# Side-chain replacements in an antibody Fv against a lipoyl-binding domain

The target was a lipoyl-binding domain-containing protein from Paucilactobacillus.

Target sequence: MNEQQLKQLITDLAALDFVHAKIKLDDFELELERPDTTSQFTQQKQTRGDVIVVKSPMIGIFHVNEAPLQVGQRVETGMTVGQIESMKLFNEVTSPASGIVERVLCEDGQTVEYDQPLIEIREGA

Starting Fv, numbered sequentially along each chain: VH: QVQLLESGAELARPGASVKLSCKASGYTFTASWMQWVRQRPGQGLEWIGAIYPYSGSTRYSQKFKGKATLTADTSSSTASMQLSSLASEDSAVYYCARRYRAIFYWGQGTSVTVSS VL: DIQMTQSPSSLSASLGGKVTITCKANQDIMMTVAWYQHKPGKGPRLLIYYADDLGSGISSRFSGSGSGRDYSFSISNLEPEDAATYYCLQLWSLPSTFGGGTKLEIK

In silico complex, binder last:
Amino acid sequence: MNEQQLKQLITDLAALDFVHAKIKLDDFELELERPDTTSQFTQQKQTRGDVIVVKSPMIGIFHVNEAPLQVGQRVETGMTVGQIESMKLFNEVTSPASGIVERVLCEDGQTVEYDQPLIEIREGA
Amino acid sequence: QVQLLESGAELARPGASVKLSCKASGYTFTASWMQWVRQRPGQGLEWIGAIYPYSGSTRYSQKFKGKATLTADTSSSTASMQLSSLASEDSAVYYCARRYRAIFYWGQGTSVTVSS
Amino acid sequence: DIQMTQSPSSLSASLGGKVTITCKANQDIMMTVAWYQHKPGKGPRLLIYYADDLGSGISSRFSGSGSGRDYSFSISNLEPEDAATYYCLQLWSLPSTFGGGTKLEIK
Repeated sequence: MNEQQLKQLITDLAALDFVHAKIKLDDFELELERPDTTSQFTQQKQTRGDVIVVKSPMIGIFHVNEAPLQVGQRVETGMTVGQIESMKLFNEVTSPASGIVERVLCEDGQTVEYDQPLIEIREGA
Repeated sequence: QVQLLESGAELARPGASVKLSCKASGYTFTASWMQWVRQRPGQGLEWIGAIYPYSGSTRYSQKFKGKATLTADTSSSTASMQLSSLASEDSAVYYCARRYRAIFYWGQGTSVTVSS
Repeated sequence: DIQMTQSPSSLSASLGGKVTITCKANQDIMMTVAWYQHKPGKGPRLLIYYADDLGSGISSRFSGSGSGRDYSFSISNLEPEDAATYYCLQLWSLPSTFGGGTKLEIK
């Protein structure tokens, strides 16, 4: 299996709604797992939304909103979830999805790295 | 414009406690850490701790754990620091400060004198 | 904790002269440093923030520079009112930490 075939396979798999997948081809083995809430619950609602992790786009200092987001609060796509102070600028971080805040992972004034998780949003709520 | 109005000078005996206050205006009090700093005579500035008024979360310098207790009253936009078990080494000027956009906005300081 | 090593601890200079004070951090602080003037009986006065930005209402006789761990602050055309103690302050992470200070005397 070459790199392009692997990339396509991963892209195709990411589009599927699975919790755990294991694929074995000759001497190649791939195991994928995403956070799982399926078992206790799919009550006709097998479709709990995915958890979307909002990550810092840069190294900097995280600043909360004037009314900080709380667990259980609804957010809409494009709402500001905070700002990153970096290189004298304050860069807004917006939610990429609509849903319910599941976790708040950073405090005001906390330094963050590129791609560091800031909040988790349960999509589709 | 940001203003931090600190309480008046304190004179205390060894072993006593004092409570210093810092009333904030000109910004959203709950959305910023309030920091506390002291300067003893002839010494540099020392960070004591900080409080996040929205949640009441606090952080303390190791040196000041057990000495300083930080609180905030969001209804009056007032941060307070209680200093306990005062000793002569606690005689200093105490400042509150708020960080905004890499700037500290300082109170003018509260003098605490501990004398026998 | 981030340590700020400020040099020199004291300095004496003539009216009209120029002085330079340095601060070195023990890690990169991403230019998140301010320089303050402190006189007895007053709160510290902001001079420079973000390493090289002049504070509001502050004379251009004050300047700052640096990046990474190494920062400098200068006062040109010294005036009698510049006699004070000067501090660098890192604002990158808590605890916000100060340099040891530089006492400037004007002779």

All structures and binding changes described here were computed, and none was measured.

1. Heavy-chain Trp33→Phe + Tyr54→Phe gave a predicted impairment in binding relative to the starting design, which served as the reference. Heavy-chain Trp33, in CDR-H1, had lain against target Asp108 and hydrogen-bonded to its backbone. Heavy-chain Tyr54, in CDR-H2, had rested on target Pro68 and hydrogen-bonded to Gln70. Phenylalanine offers neither side-chain bond, which may explain the loss, but the variant could not be placed reliably and the two effects could not be separated.

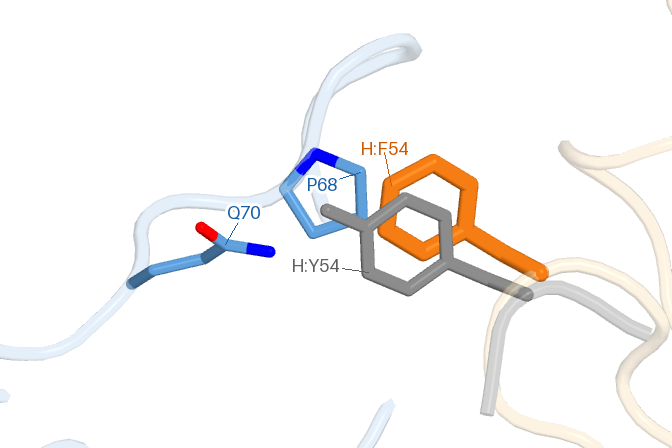
Heavy-chain Tyr54→Phe near target Pro68 and Gln70, overlaid on the earlier pose, with the old side chain gray, the new one orange and target residues blue. Dashes in these pictures mark polar contacts in a single prediction; a bond that most other predictions lack is treated as absent in the text.

2. Relative to the reference, heavy-chain Ala102→Lys made a much poorer predicted binder. This CDR-H3 alanine had only grazed target Glu85. A lysine might in principle pair with that carboxylate, but no dependable binding geometry emerged. Possibly the site had too little room for a long side chain.

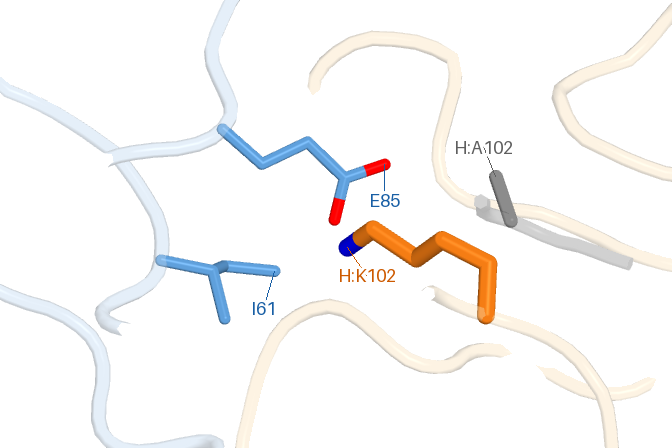
Heavy-chain Ala102→Lys beside target Ile61 and Glu85.

3. Heavy-chain Trp33→Pro + light-chain Asp53→Leu brought a large predicted loss in affinity. Proline removed the indole that had met target Asp108, and it may also have strained the backbone. Leucine removed the CDR-L2 carboxylate that had formed a salt bridge with target Lys88. Either could have been costly, and the modelled complex was too uncertain to say more.

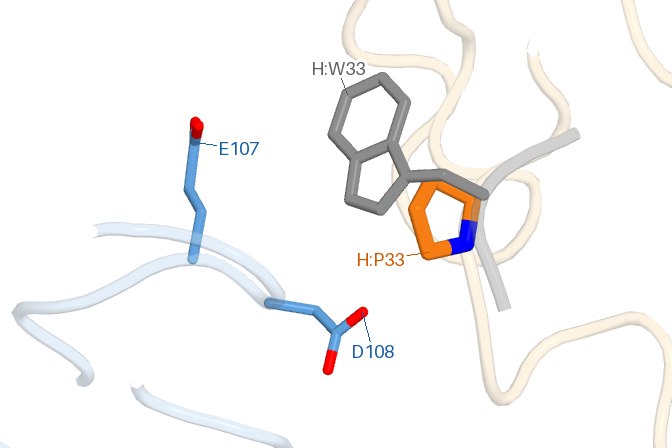
Heavy-chain Trp33→Pro with target Glu107 and Asp108.

4. Modelled with the target, light-chain Tyr50→Trp appeared to bind more weakly. The CDR-L2 tyrosine had lain against target Glu85 and Lys88 while hydrogen-bonding to Glu85. Tryptophan is bulkier and holds its donor in a different place, so it probably could not reproduce that arrangement, although its own contacts remained unresolved.

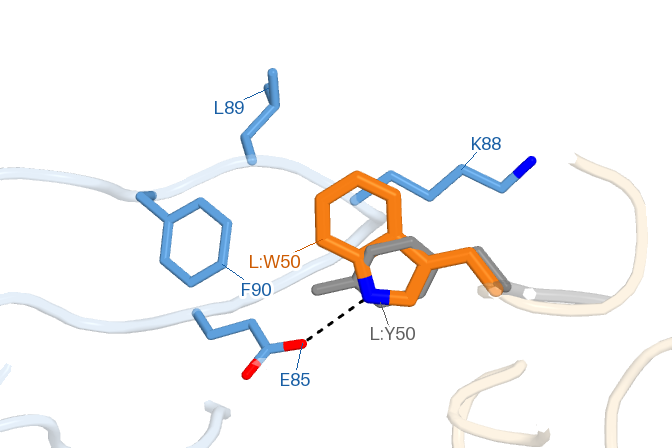
Light-chain Tyr50→Trp among target Glu85, Lys88, Leu89 and Phe90.

5. For heavy-chain Ala31→Val + light-chain Thr32→Phe, the prediction was an improved binder. In CDR-H1, the alanine had touched only target Glu66, whereas valine also reached Val64 and Pro68. In CDR-L1, the threonine had scarcely met target Ile61 and Glu85, whereas phenylalanine settled against both. Elsewhere, the backbone of heavy-chain Ala102 gained a hydrogen bond to target Glu85, and light-chain Met30 gained contact with target Ile59. Both replacements seemed to fill underused space with nonpolar surface, though neither could be credited alone. This variant became the reference.

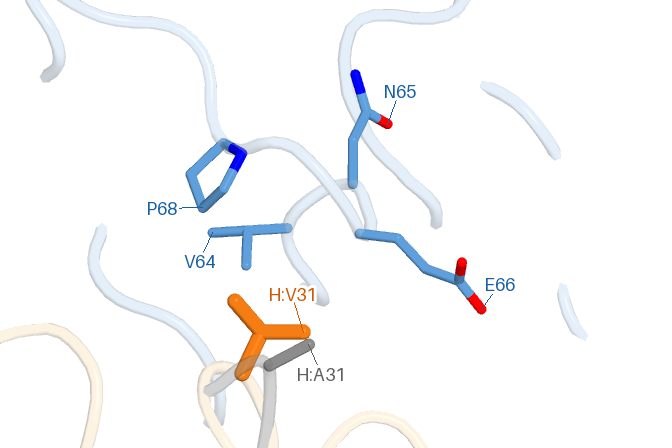
Heavy-chain Ala31→Val with target Val64, Asn65, Glu66 and Pro68.

6. Against the new reference, heavy-chain Tyr52→Lys was predicted to be a poorer binder. The CDR-H2 tyrosine had leaned on target Asp108, and lysine formed a salt bridge with that residue instead. However, heavy-chain Thr28 lost its hydrogen bond to target Glu66, heavy-chain Val31 lost contact with target Pro68, and heavy-chain Trp33 lost its bond to the target Asp108 backbone. The ring may have supported these neighbouring interactions in a way that a flexible, charged chain could not.

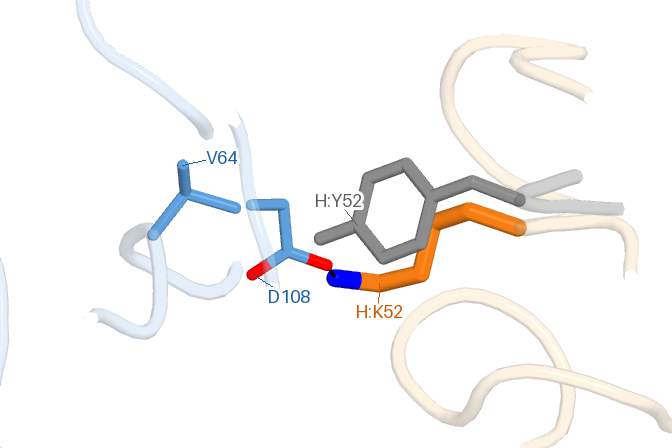
Heavy-chain Tyr52→Lys near target Val64 and Asp108, with the earlier binder superposed on the new pose.

7. Light-chain Phe32→Gly caused a steep drop in predicted affinity, and the Fv no longer had a well-defined placement. Glycine left nothing to cover target Ile61 and Glu85 where the ring had been, and it may have loosened CDR-L1 as well. This suggested that the phenylalanine mattered, without showing how much of the earlier gain it had supplied.

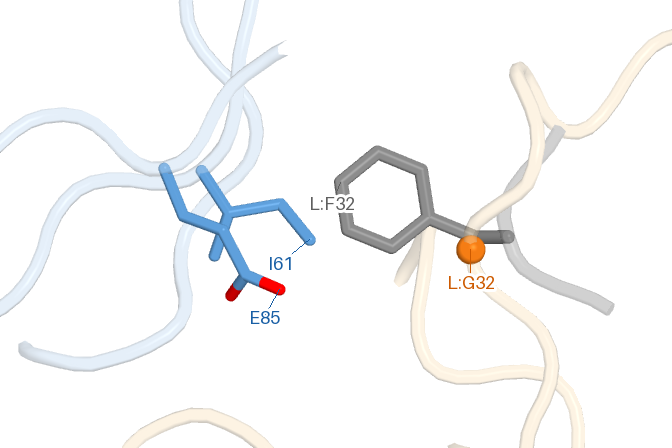
Light-chain Phe32→Gly opposite target Ile61 and Glu85.

8. In the modelled complex, heavy-chain Tyr52→Phe looked like a stronger binder. The ring kept its contact with target Asp108 and added one with Val64. The tyrosine had made no evident hydrogen bond to the target, so dropping its hydroxyl probably cost little and let a less polar ring approach the valine. Together with the lysine result, this pointed to ring packing as the role of the position. The replacement was carried forward into the reference.

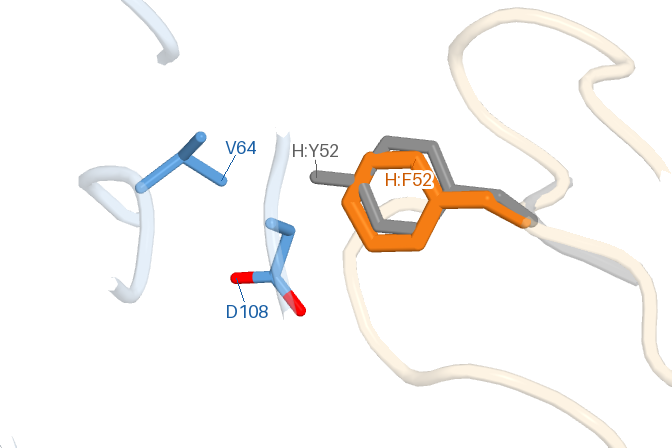
Heavy-chain Tyr52→Phe with target Val64 and Asp108.

9. Heavy-chain Arg59→Phe came out as a roughly equivalent binder in the prediction. The CDR-H2 arginine had formed a salt bridge with target Glu107, and phenylalanine found no consistent partner. That ion pair apparently contributed little, as can happen when charges remain exposed to water. The reference kept its arginine.

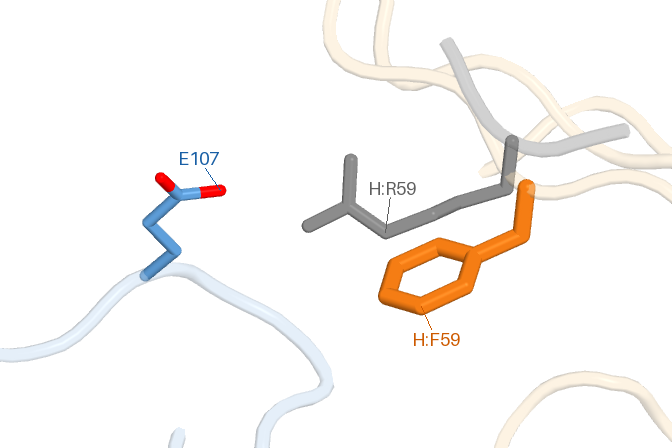
Heavy-chain Arg59→Phe and target Glu107.

10. Compared with the reference, heavy-chain Tyr54→Trp + Arg101→Leu was expected to bind far less well. Tryptophan replaced the phenol that had met target Pro68 and Gln70. Leucine replaced the CDR-H3 arginine that had lain against target Phe90, shortening its reach and removing its charge. With no trustworthy geometry for the variant, the loss could not be assigned to either site.

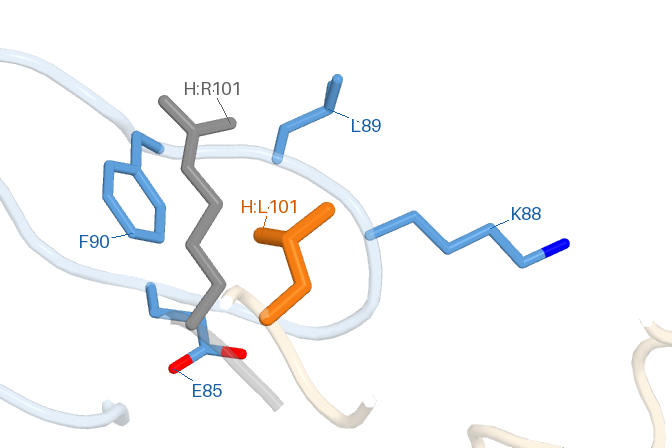
Heavy-chain Arg101→Leu near target Glu85, Lys88, Leu89 and Phe90.

11. Light-chain Tyr50→Trp + Trp92→Ile showed a loss in computed affinity. Light-chain Trp50 spread across target Glu85, Ser86, Met87 and Lys88 but lacked the tyrosine's hydrogen bond to Glu85. In CDR-L3, light-chain Trp92 had covered target Ile59, Gly60, Ile61 and Thr111, while isoleucine reached only Ile61. The smaller footprint was plausibly a cost, but Tyr50→Trp had already been unfavorable alone on the starting design, so the share due to isoleucine was unclear.

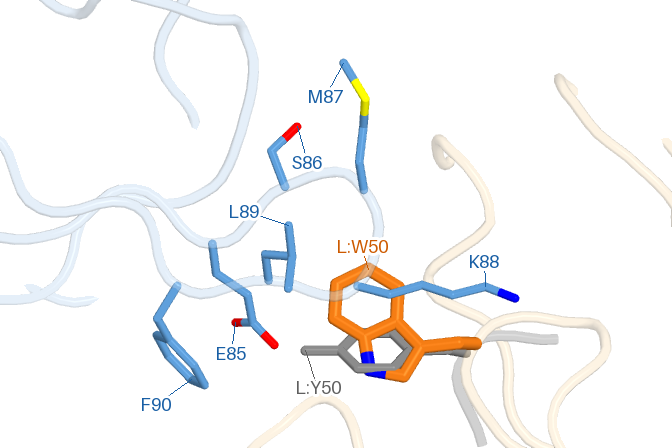
Light-chain Tyr50→Trp alongside target Glu85, Ser86, Met87, Lys88, Leu89 and Phe90.

12. The heavy-chain Val31→Lys variant was modelled as a much weaker binder. Lysine still touched target Glu66 and Pro68, and it hydrogen-bonded to the backbone of Val64 and Asn65. However, it lost valine's packing against target Val64 and made no salt bridge with Glu66. The new bonds may not have repaid the cost of stripping water from a charged group at a site that suited a compact, nonpolar residue.

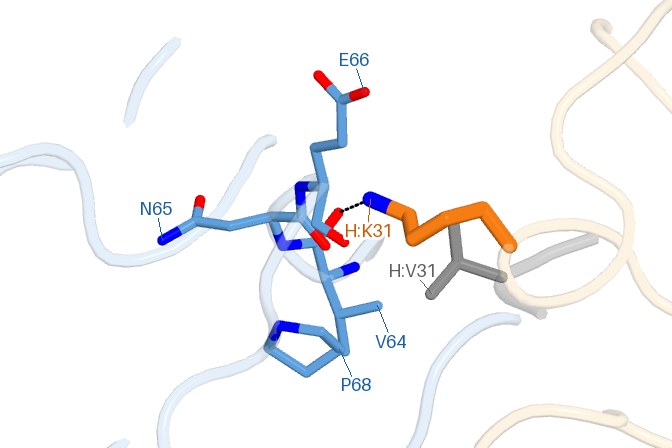
Heavy-chain Val31→Lys with target Val64, Asn65, Glu66 and Pro68.

13. Heavy-chain Arg101→Tyr gave a severely impaired binder in the prediction. Tyrosine might have stacked on target Phe90 in the arginine's place, but no convincing complex formed. As with the earlier leucine, arginine's length or positive charge may have been missed, although the contacts did not establish why.

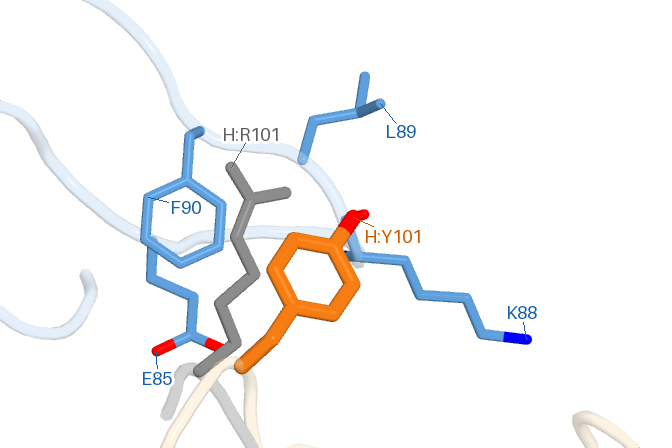
Heavy-chain Arg101→Tyr, overlaid on the earlier pose, near target Glu85, Lys88, Leu89 and Phe90.

14. Relative to the reference, light-chain Phe32→Trp was a far poorer predicted binder. The indole retained contact with target Ile61 and Glu85 and extended to Ser86 and Met87, so the contacts alone did not explain the loss. Since glycine had also fared badly here, the site may have a narrow size preference, met by a single ring.

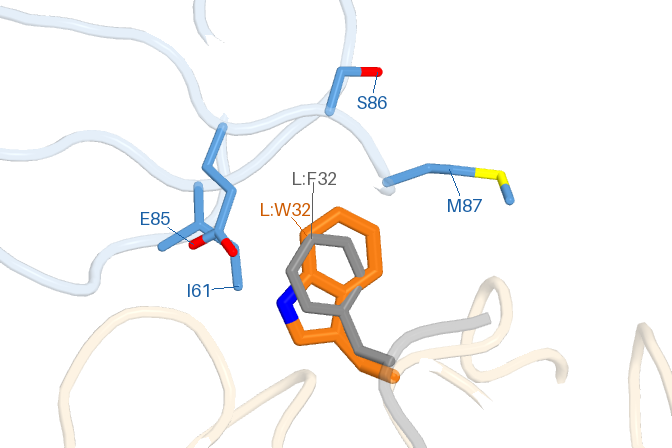
Light-chain Phe32→Trp against target Ile61, Glu85, Ser86 and Met87.

15. Heavy-chain Thr28→Ser + Ala102→Tyr led to a large fall in predicted affinity and left the docking uncertain. The CDR-H1 threonine had touched and hydrogen-bonded to target Glu66, and serine kept the hydroxyl while losing a methyl group. Tyrosine added considerable bulk where the alanine's backbone had bonded to target Glu85. Crowding at heavy-chain position 102 would fit the earlier lysine result, but a contribution from serine could not be excluded.

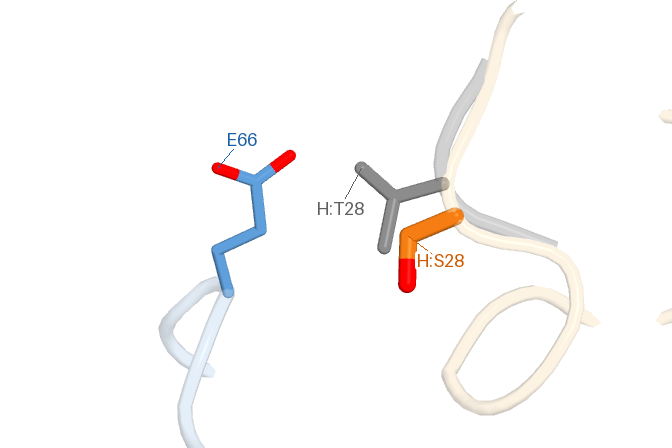
Heavy-chain Thr28→Ser beside target Glu66, overlaid on the earlier pose.

The best design overall was variant 8, carrying heavy-chain Ala31→Val + Tyr52→Phe + light-chain Thr32→Phe. It was predicted to bind far better than the starting Fv, with moderate confidence in the modelled interface.

Final sequence: VH: QVQLLESGAELARPGASVKLSCKASGYTFTVSWMQWVRQRPGQGLEWIGAIFPYSGSTRYSQKFKGKATLTADTSSSTASMQLSSLASEDSAVYYCARRYRAIFYWGQGTSVTVSS VL: DIQMTQSPSSLSASLGGKVTITCKANQDIMMFVAWYQHKPGKGPRLLIYYADDLGSGISSRFSGSGSGRDYSFSISNLEPEDAATYYCLQLWSLPSTFGGGTKLEIK

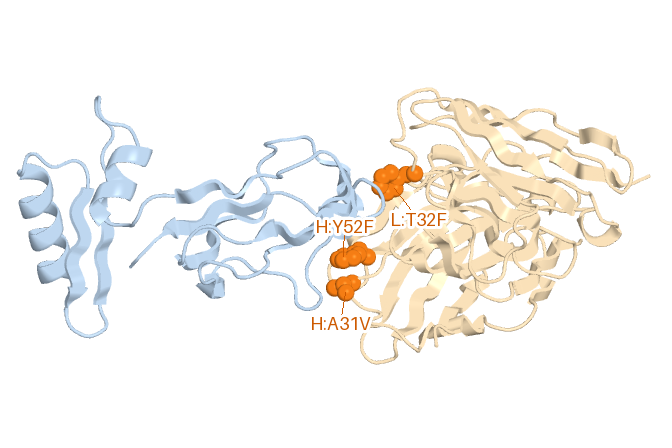
The final complex, with the target pale blue, the Fv pale orange and the side chains that differ from the start as orange spheres.

The predictions favored closely fitted nonpolar side chains at three positions. These were valine at heavy-chain 31 against target Val64, Glu66 and Pro68, phenylalanine at heavy-chain 52 against target Val64 and Asp108, and phenylalanine at light-chain 32 against target Ile61 and Glu85.

They also favored keeping light-chain Tyr50 for its bond to target Glu85, heavy-chain Arg101 against target Phe90, and a small residue at heavy-chain 102. Support was less direct for heavy-chain Thr28, Trp33 and Tyr54, which supplied hydrogen bonds, for light-chain Trp92 over the target Ile59 to Ile61 stretch, and for light-chain Asp53, since these changed only in pairs. Light-chain Asp52, which joined Asp53 in pairing with target Lys88, went untested, while the heavy-chain Arg59 salt bridge appeared dispensable.

Despite the target's many acidic residues, the predictions argued against lysine at heavy-chain 31, 52 or 102. They likewise disfavored glycine at light-chain 32 and tryptophan at light-chain 32 or 50, even where the larger ring touched more of the target.